# Fitting a nanobody to the helical face of SdhE

How can a binder satisfy carboxylates and cover nonpolar side chains on the same stretch of protein? Burying a charge costs it its water, so a partner must supply hydrogen bonds as well as a matching shape. A largely helical site on FAD assembly factor SdhE, from Pseudomonadota, poses this problem.

Target sequence: MKIPAEQHINRVTWRARRGARELDGLLLPYARHLVSQQNSGDVSLFEELLEHPDPVLMDWFMGKSIPANPYLSALIRDILRFSRTSNSS

Starting nanobody: ELQLVESGGGLVQAGGSLTVSCAASGFPIHNYSTHWSRQAPGKERELVATILIAGGTYYADTVKGRFTISRDNAKNTLYLQMNSLKPEDTAMYYCARPKNYYLGADYWGQGTQVTVSG

Folding the sequences together gives this model.
Amino acid sequence: MKIPAEQHINRVTWRARRGARELDGLLLPYARHLVSQQNSGDVSLFEELLEHPDPVLMDWFMGKSIPANPYLSALIRDILRFSRTSNSS
Amino acid sequence: ELQLVESGGGLVQAGGSLTVSCAASGFPIHNYSTHWSRQAPGKERELVATILIAGGTYYADTVKGRFTISRDNAKNTLYLQMNSLKPEDTAMYYCARPKNYYLGADYWGQGTQVTVSG
């Protein structure tokens, strides 16, 4: 029996894989962390972020523009911080 | 099992400072976004401050620059440092964590009362 949680985990990681090296390097580690902790509450905001096109996401991550939704703005900063923390060992 | 317990509230003079705490059990606090909300009598509950998984923070405009959200992962505890307190900050303060991916609900503590006299 395939467990729905495994399908859900694969779906979030699949949606985070954009095919661009810069975006994948930021989005995939964050997605994998949410999934590994079964963090169902935080996944919904992350999925909202993933609904935006790659050029918009890149502009946000590069600081060229800021999302109108302040929770998405905070999430962008958190993803960048997560990437730096993962590299700070 | 899963529990959030706020403490540290009390009576403080306007202009003063106070730290409230939220002890979490049943989950590692650093693996979830968490937030403080407050509710004054006769008013709706208001989001005050959020700390995200990697430590990114967000504050309501009414408290920005005066309040600081933080956590101590070793103690599994969320904090709210409140400076330059105003009578308008008088409220029951609640900590919260996201509950369910599909339902969008939060787990809440029972709250701790902060009263600012002034």
């Amino acid at each position: 029996m395939k467990i729905p949680a495994e399908q859900h985990i694969n779906r979030v990681t699949w949606r985070a894989r954009r095919g661009a090296r810069e975006l994948d390097g930021l989005l995939l580690p964050y997605a994998r962390h949410l999934v590994s902790q079964q963090n169902s509450g935080d996944v919904s905001l992350f999925e909202e972020l993933l609904e935006h096109p790659d050029p918009v996401l890149m502009d946000w991550f590069m600081g060229k523009s800021i999302p109108a939704n302040p929770y998405l703005s905070a999430l962008i900063r958190d993803i960048l911080r997560f990437s730096r923390t993962s590299n700070s060992s | 099992e899963l529990q959030l317990v706020e403490s540290g509230g009390g009576l403080v003079q306007a202009g003063g400072s106070l730290t409230v705490s939220c002890a979490a059990s049943g989950f590692p606090i650093h693996n979830y976004s968490t937030h403080w909300s407050r509710q004054a009598p006769g008013k709706e509950r208001e989001l005050v401050a959020t700390i995200l998984i990697a430590g990114g923070t967000y504050y309501a405009d009414t408290v920005k620059g005066r309040f600081t959200i933080s956590r101590d992962n070793a103690k599994n505890t969320l904090y709210l440092q409140m400076n330059s307190l105003k009578p308008e900050d008088t409220a029951m303060y609640y900590c919260a964590r996201p509950k369910n991916y599909y339902l969008g609900a939060d787990y809440w503590g029972q709250g701790t009362q902060v009263t600012v006299s002034g």

All structures and outcomes here come from prediction, not from measured affinities. Numbering is sequential along each chain, rather than by an antibody scheme. Each variant makes substitutions in the current lead, initially the starting nanobody.

## P98I and Y101W

In the binder's CDR3, Pro98 rests on target Gly41, and Tyr101 on target His8 and Ser44. What happens with isoleucine and tryptophan there?

The variant scores far below the current lead. It has no reliable docked position, so contacts cannot show which substitution is responsible.

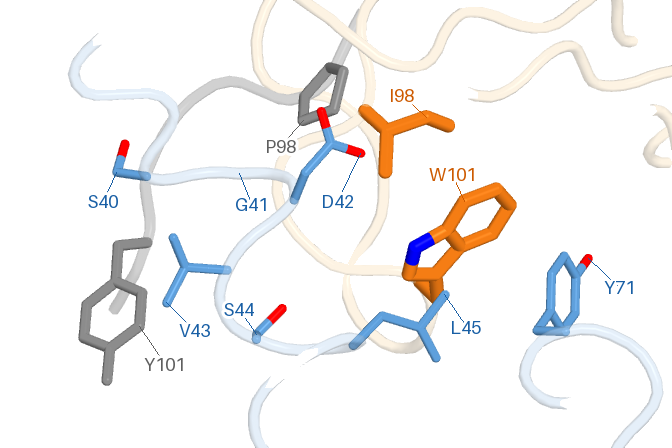
P98I and Y101W overlaid on the earlier pose near target Gly41, Ser44 and Tyr71, with old side chains gray, new ones orange and target residues blue. Only one of the repeated predictions is pictured each time, with dashes for its possible hydrogen bonds; some don't hold up in repeat predictions, and the text doesn't count them.

## S33N and A54D

Binder Ser33 hydrogen-bonds to target Asp42, while binder Ala54 sits against target Asp78, Arg81 and Phe82. How do asparagine and aspartate compare?

They make a much poorer predicted binder, with no trustworthy pose. Repulsion between the new aspartate and target Asp78 is one plausible cause.

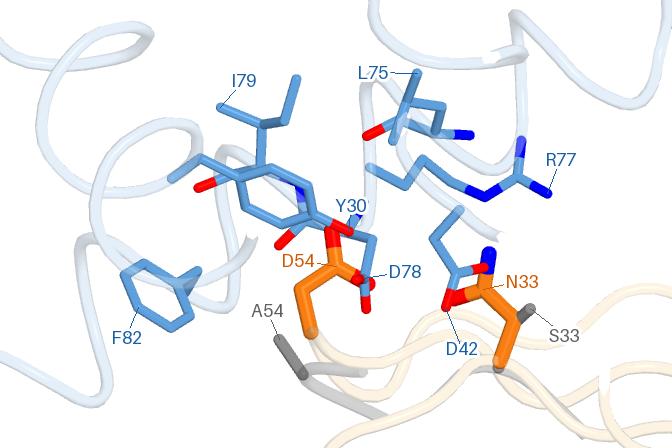
S33N and A54D overlaid on the earlier pose near target Asp42, Asp78 and Phe82.

## P98L and Y102S

Binder Pro98 touches target Gly41, and binder Tyr102 hydrogen-bonds to target His8. What do leucine and serine do to CDR3?

The pair underperforms badly in silico, and its placement is uncertain. Losing proline's rigidity or tyrosine's reach could each matter.

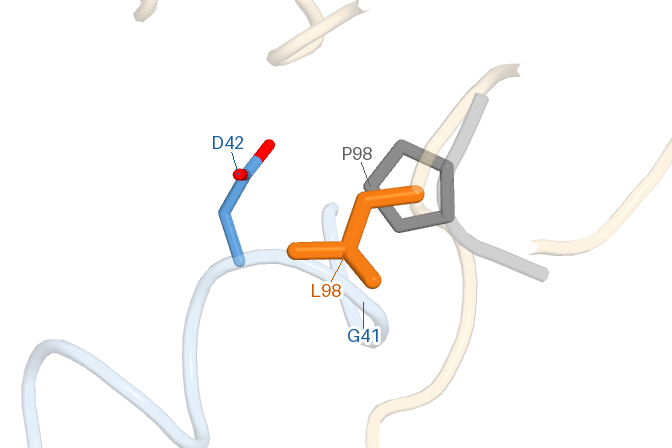
P98L overlaid on the earlier pose beside target Gly41 and Asp42.

## I53P and P98V

Ile53, in CDR2, leans on target Asp42 and bonds through its backbone to target Asp78. What if it becomes proline while binder Pro98, against target Gly41, becomes valine?

Predicted binding is far worse, and no dependable complex emerges. Proline lacks an amide hydrogen, so it may break the backbone bond to that aspartate.

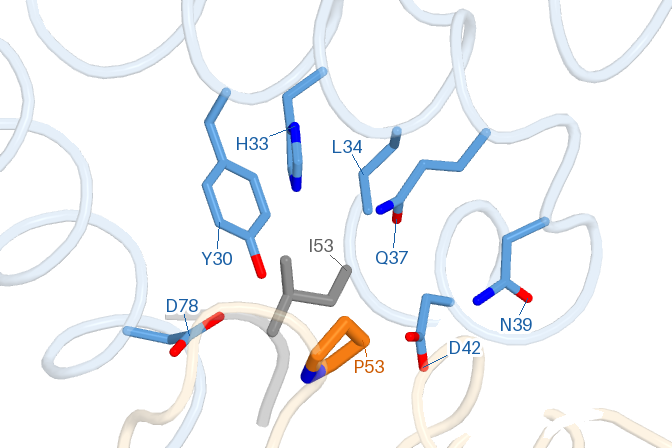
I53P near target His33, Asp42 and Asp78.

## Y58H and P98S

Binder Tyr58 covers target Pro70 and Tyr71, and binder Pro98 meets target Gly41. Do the more polar histidine and serine suit these spots?

This variant scores below the current lead and cannot be placed with confidence. Weaker nonpolar packing or a looser CDR3 might be responsible.

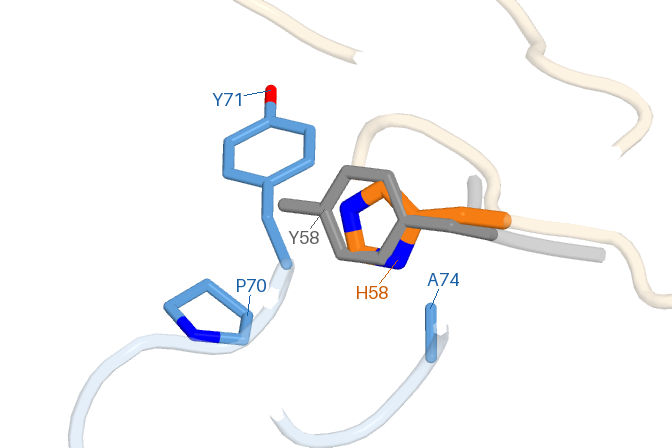
Y58H beside target Pro70, Tyr71 and Ala74.

## Y32L and S33H

In CDR1, Tyr32 lies against target Asn39, and Ser33 bonds to target Asp42 through both backbone and hydroxyl. How do leucine and histidine fare?

They are predicted to bind much worse, leaving the pose unresolved. Histidine, like asparagine earlier, may be too large to reproduce serine's bonding, though neither is tested alone.

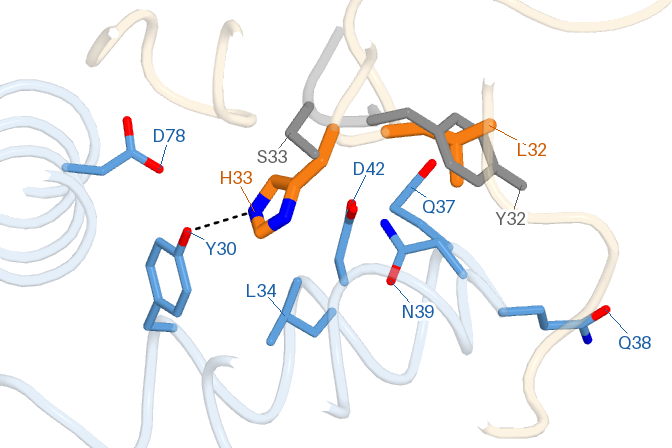
Y32L and S33H near target Gln37, Asn39 and Asp42.

## L52R and I53T

Binder Leu52 contacts target Ala74 and Asp78, and binder Ile53 contacts target Asp42 and Asp78. What follows from putting arginine and threonine beside these acids?

The result is a far poorer predicted binder with no settled orientation. The lost nonpolar packing may outweigh any attraction between charges.

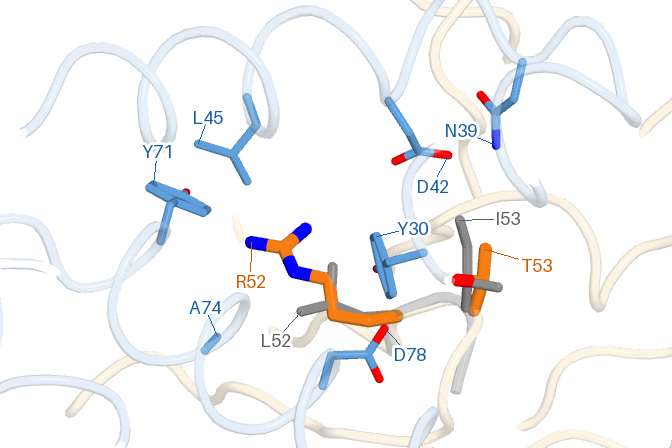
L52R and I53T overlaid on the earlier pose near target Asp42, Ala74 and Asp78.

## Y58V and Y102R

Binder Tyr58 lies on target Pro70 and Tyr71, and binder Tyr102 bonds to target His8. What comes of exchanging these rings for valine and arginine?

The variant greatly outperforms the starting design in silico and becomes the current lead, carrying both substitutions forward. Val58 keeps the same target partners, while Arg102 only grazes target Glu48.

Elsewhere, binder Tyr32 gains a hydrogen bond to the backbone of target Gln37, and binder Thr50 and Ile53 reach target Tyr71 and His33, respectively. Binder Pro98 leaves target Gly41. The compact valine may let the nanobody settle differently, and arginine may suit the acidic surroundings, but their contributions cannot be separated.

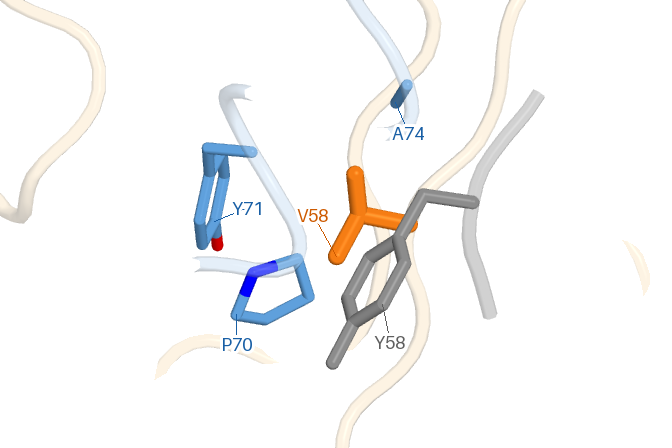
Y58V beside target Pro70, Tyr71 and Ala74.

## A54M and V58L

Binder Ala54 fits against target Asp78, Arg81 and Phe82, and binder Val58 against target Pro70 and Tyr71. What does the added bulk of methionine and leucine do?

Predicted binding worsens. Met54 adds a contact with target Thr85, and Leu58 keeps valine's partners. However, binder Gly55 loses its backbone bond to target Asp78, and binder Ile53 leaves target His33, suggesting that the bulk displaces CDR2.

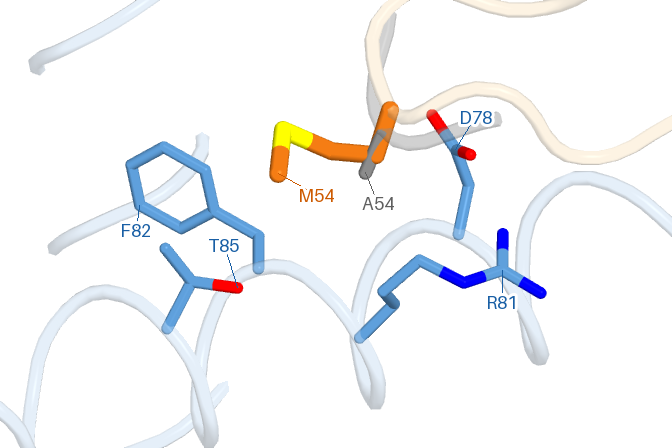
A54M near target Asp78, Arg81, Phe82 and Thr85.

## Y32N and Y101M

Binder Tyr32 engages target Gln37 and Asn39. Binder Tyr101 now touches target Leu45 and Tyr71 and hydrogen-bonds to target Glu48. Can asparagine and methionine take their places?

The pair scores below the current lead. Asn32 scarcely reaches its partners, and neighboring Asn31 loses its bonds to the same two target residues. Met101 keeps the nonpolar contacts but loses target Glu48, while binder Thr50 parts from target Tyr71. Both loops probably lose some support.

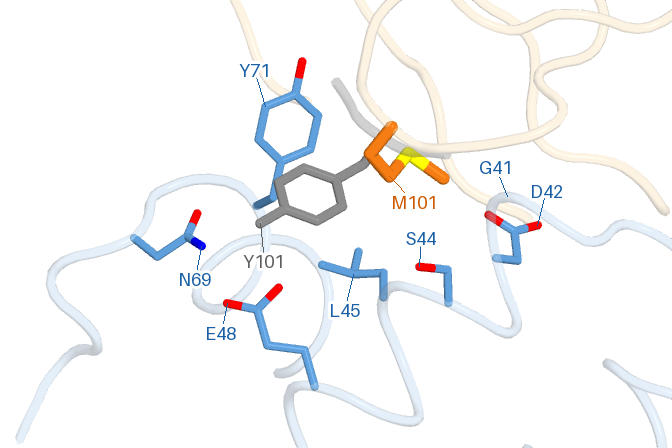
Y101M near target Leu45, Glu48 and Tyr71.

## L52W and K99F

Binder Leu52 nestles among target Ala74, Leu75 and Asp78, whereas Lys99 in CDR3 only brushes target Ser40, Gly41 and Ser44. How do two aromatic replacements perform?

They underperform by a wide margin in silico, yielding no credible pose. Tryptophan, like arginine before it, may overfill leucine's space, although the phenylalanine could also contribute.

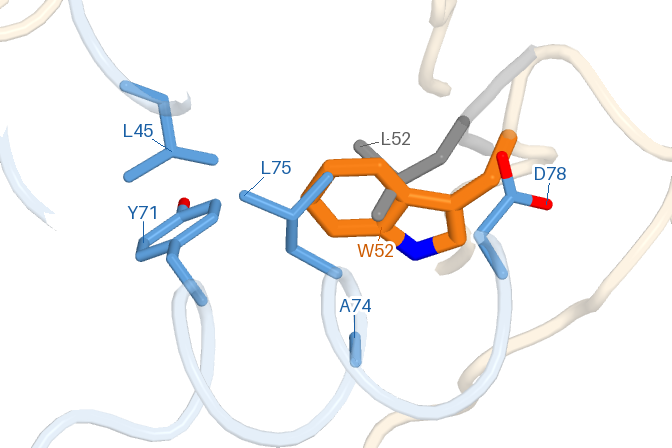
L52W near target Ala74, Leu75 and Asp78.

## G56S and Y101W

Gly56 in CDR2 offers target Asp78 a backbone hydrogen bond, and binder Tyr101 contacts target Leu45, Glu48 and Tyr71. What changes with serine and tryptophan?

This is a far better predicted binder, and both substitutions pass into the current lead. Ser56 keeps the backbone bond, adds bonds to the side chain and backbone of target Asp78, and touches target Arg77. Trp101 still covers target Leu45 and Tyr71, trading the glutamate bond for bonds to target Ser44 and the backbone of target Gly41. Binder Thr57 gains a backbone bond to target Arg77, and binder Arg102 forms a salt bridge with target Glu51.

The richer polar network probably explains the gain, though neither substitution can claim it alone. The earlier result with Y101W may reflect its partner, P98I, or the different background.

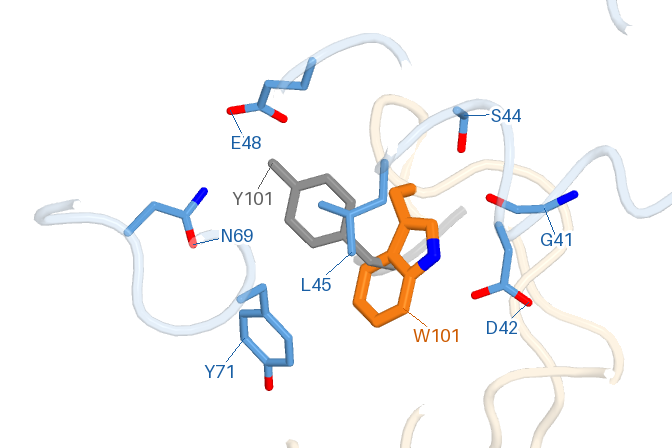
Y101W near target Gly41, Ser44, Leu45 and Tyr71.

## S56G and V58I

Binder Ser56 engages target Arg77 and Asp78, and binder Val58 touches target Tyr71. What if glycine returns and valine grows to isoleucine?

The variant scores far below the current lead. Ile58 adds a contact with target Ala74, but Gly56 retains only the backbone bond to target Asp78. This supports a role for serine's hydroxyl, without excluding a cost from isoleucine's size.

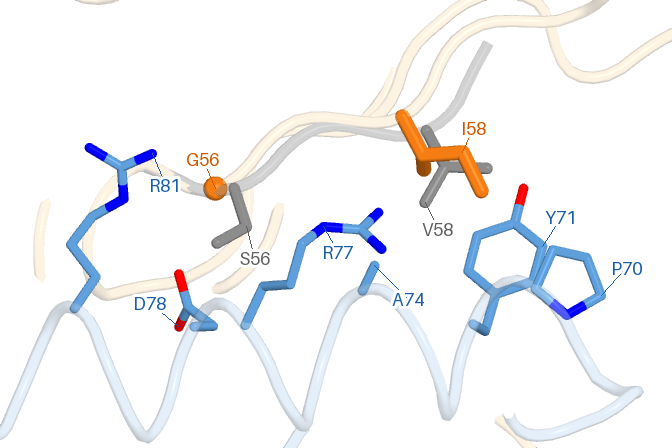
S56G and V58I near target Tyr71, Ala74, Arg77 and Asp78.

## W101F and R102Y

Binder Trp101 contacts target Gly41, Ser44, Leu45 and Tyr71, while binder Arg102 pairs with target Glu51. How do phenylalanine and tyrosine compare?

Predicted binding is about the same, so the current lead stays. Phe101 keeps tryptophan's partners but lacks its bond to target Gly41. Tyr102 gives up the salt bridge, bonding to target Glu48 and Asn69 and lying against target Leu45 and Tyr71. Binder Ser56 slips off target Arg77. Gains and losses appear to balance.

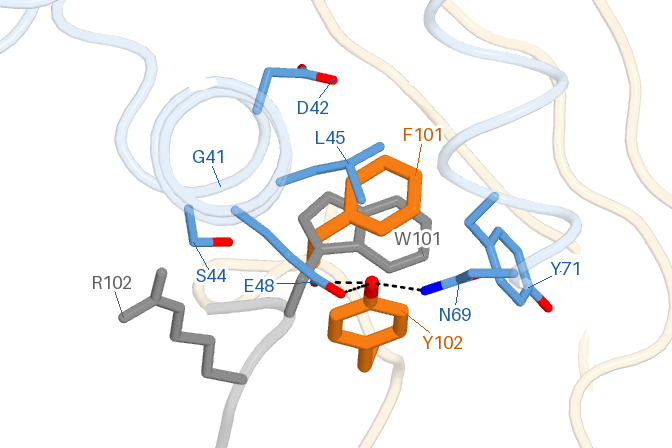
W101F and R102Y near target Leu45, Glu48, Asn69 and Tyr71.

## I53V and R102N

Binder Ile53 touches target His33 and Asp42, and binder Arg102 reaches target Glu51. What does shortening them to valine and asparagine do?

The variant scores roughly level with the current lead and is not kept. Val53 loses target His33 but preserves contact with target Asp42 and the backbone bond to target Asp78. Asn102 merely skims target Ser44, suggesting that the salt bridge is dispensable.

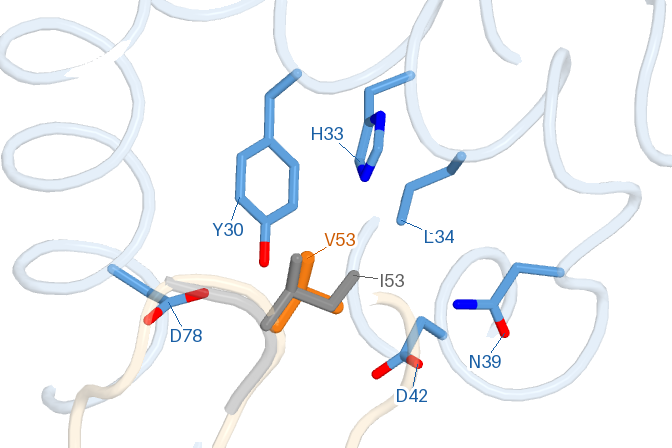
I53V near target His33, Asp42 and Asp78.

## V58M and K99H

Binder Val58 rests on target Tyr71, and binder Lys99 lightly meets target Ser40 and Gly41. What is the effect of methionine and histidine?

Together they make a poorer predicted binder. Met58 touches target Pro70 and Tyr71, His99 remains peripheral, and binder Thr50 loses target Tyr71. The longer methionine may interfere with neighboring packing, though its effect is not isolated.

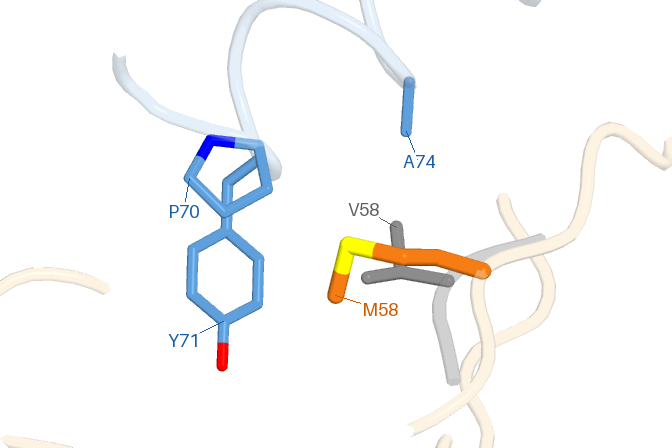
V58M beside target Pro70, Tyr71 and Ala74.

## Y58V, Y102R, G56S and Y101W together

The best design overall carries these four substitutions. It has a confidently modelled interface and is predicted to bind far better than the start.

Final sequence: ELQLVESGGGLVQAGGSLTVSCAASGFPIHNYSTHWSRQAPGKERELVATILIAGSTVYADTVKGRFTISRDNAKNTLYLQMNSLKPEDTAMYYCARPKNWRLGADYWGQGTQVTVSG

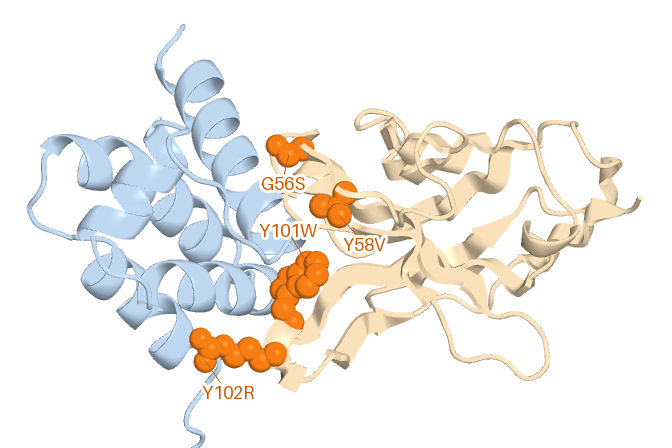
The final complex, with the target pale blue, the binder pale orange and side chains that differ from the start as orange spheres.

What does SdhE want from a binder? The predictions favor neutral hydrogen-bond donors around its aspartates: binder Ser33 for target Asp42, and the CDR2 backbone plus Ser56 for target Asp78. Binder Asn31 and Tyr32 extend this network to target Gln37 and Asn39.

For packing, they favor leucine at binder position 52, isoleucine or valine at 53, alanine at 54 and compact valine at 58. An aromatic ring at binder position 101 covers target Leu45 and Tyr71, while position 102 appears more tolerant.

Because substitutions come in pairs, the warnings are tentative. The predictions disfavor extra bulk at binder positions 33, 52, 54 and 58, an acid beside target Asp78, proline at binder position 53, and replacing binder Tyr32 or Pro98.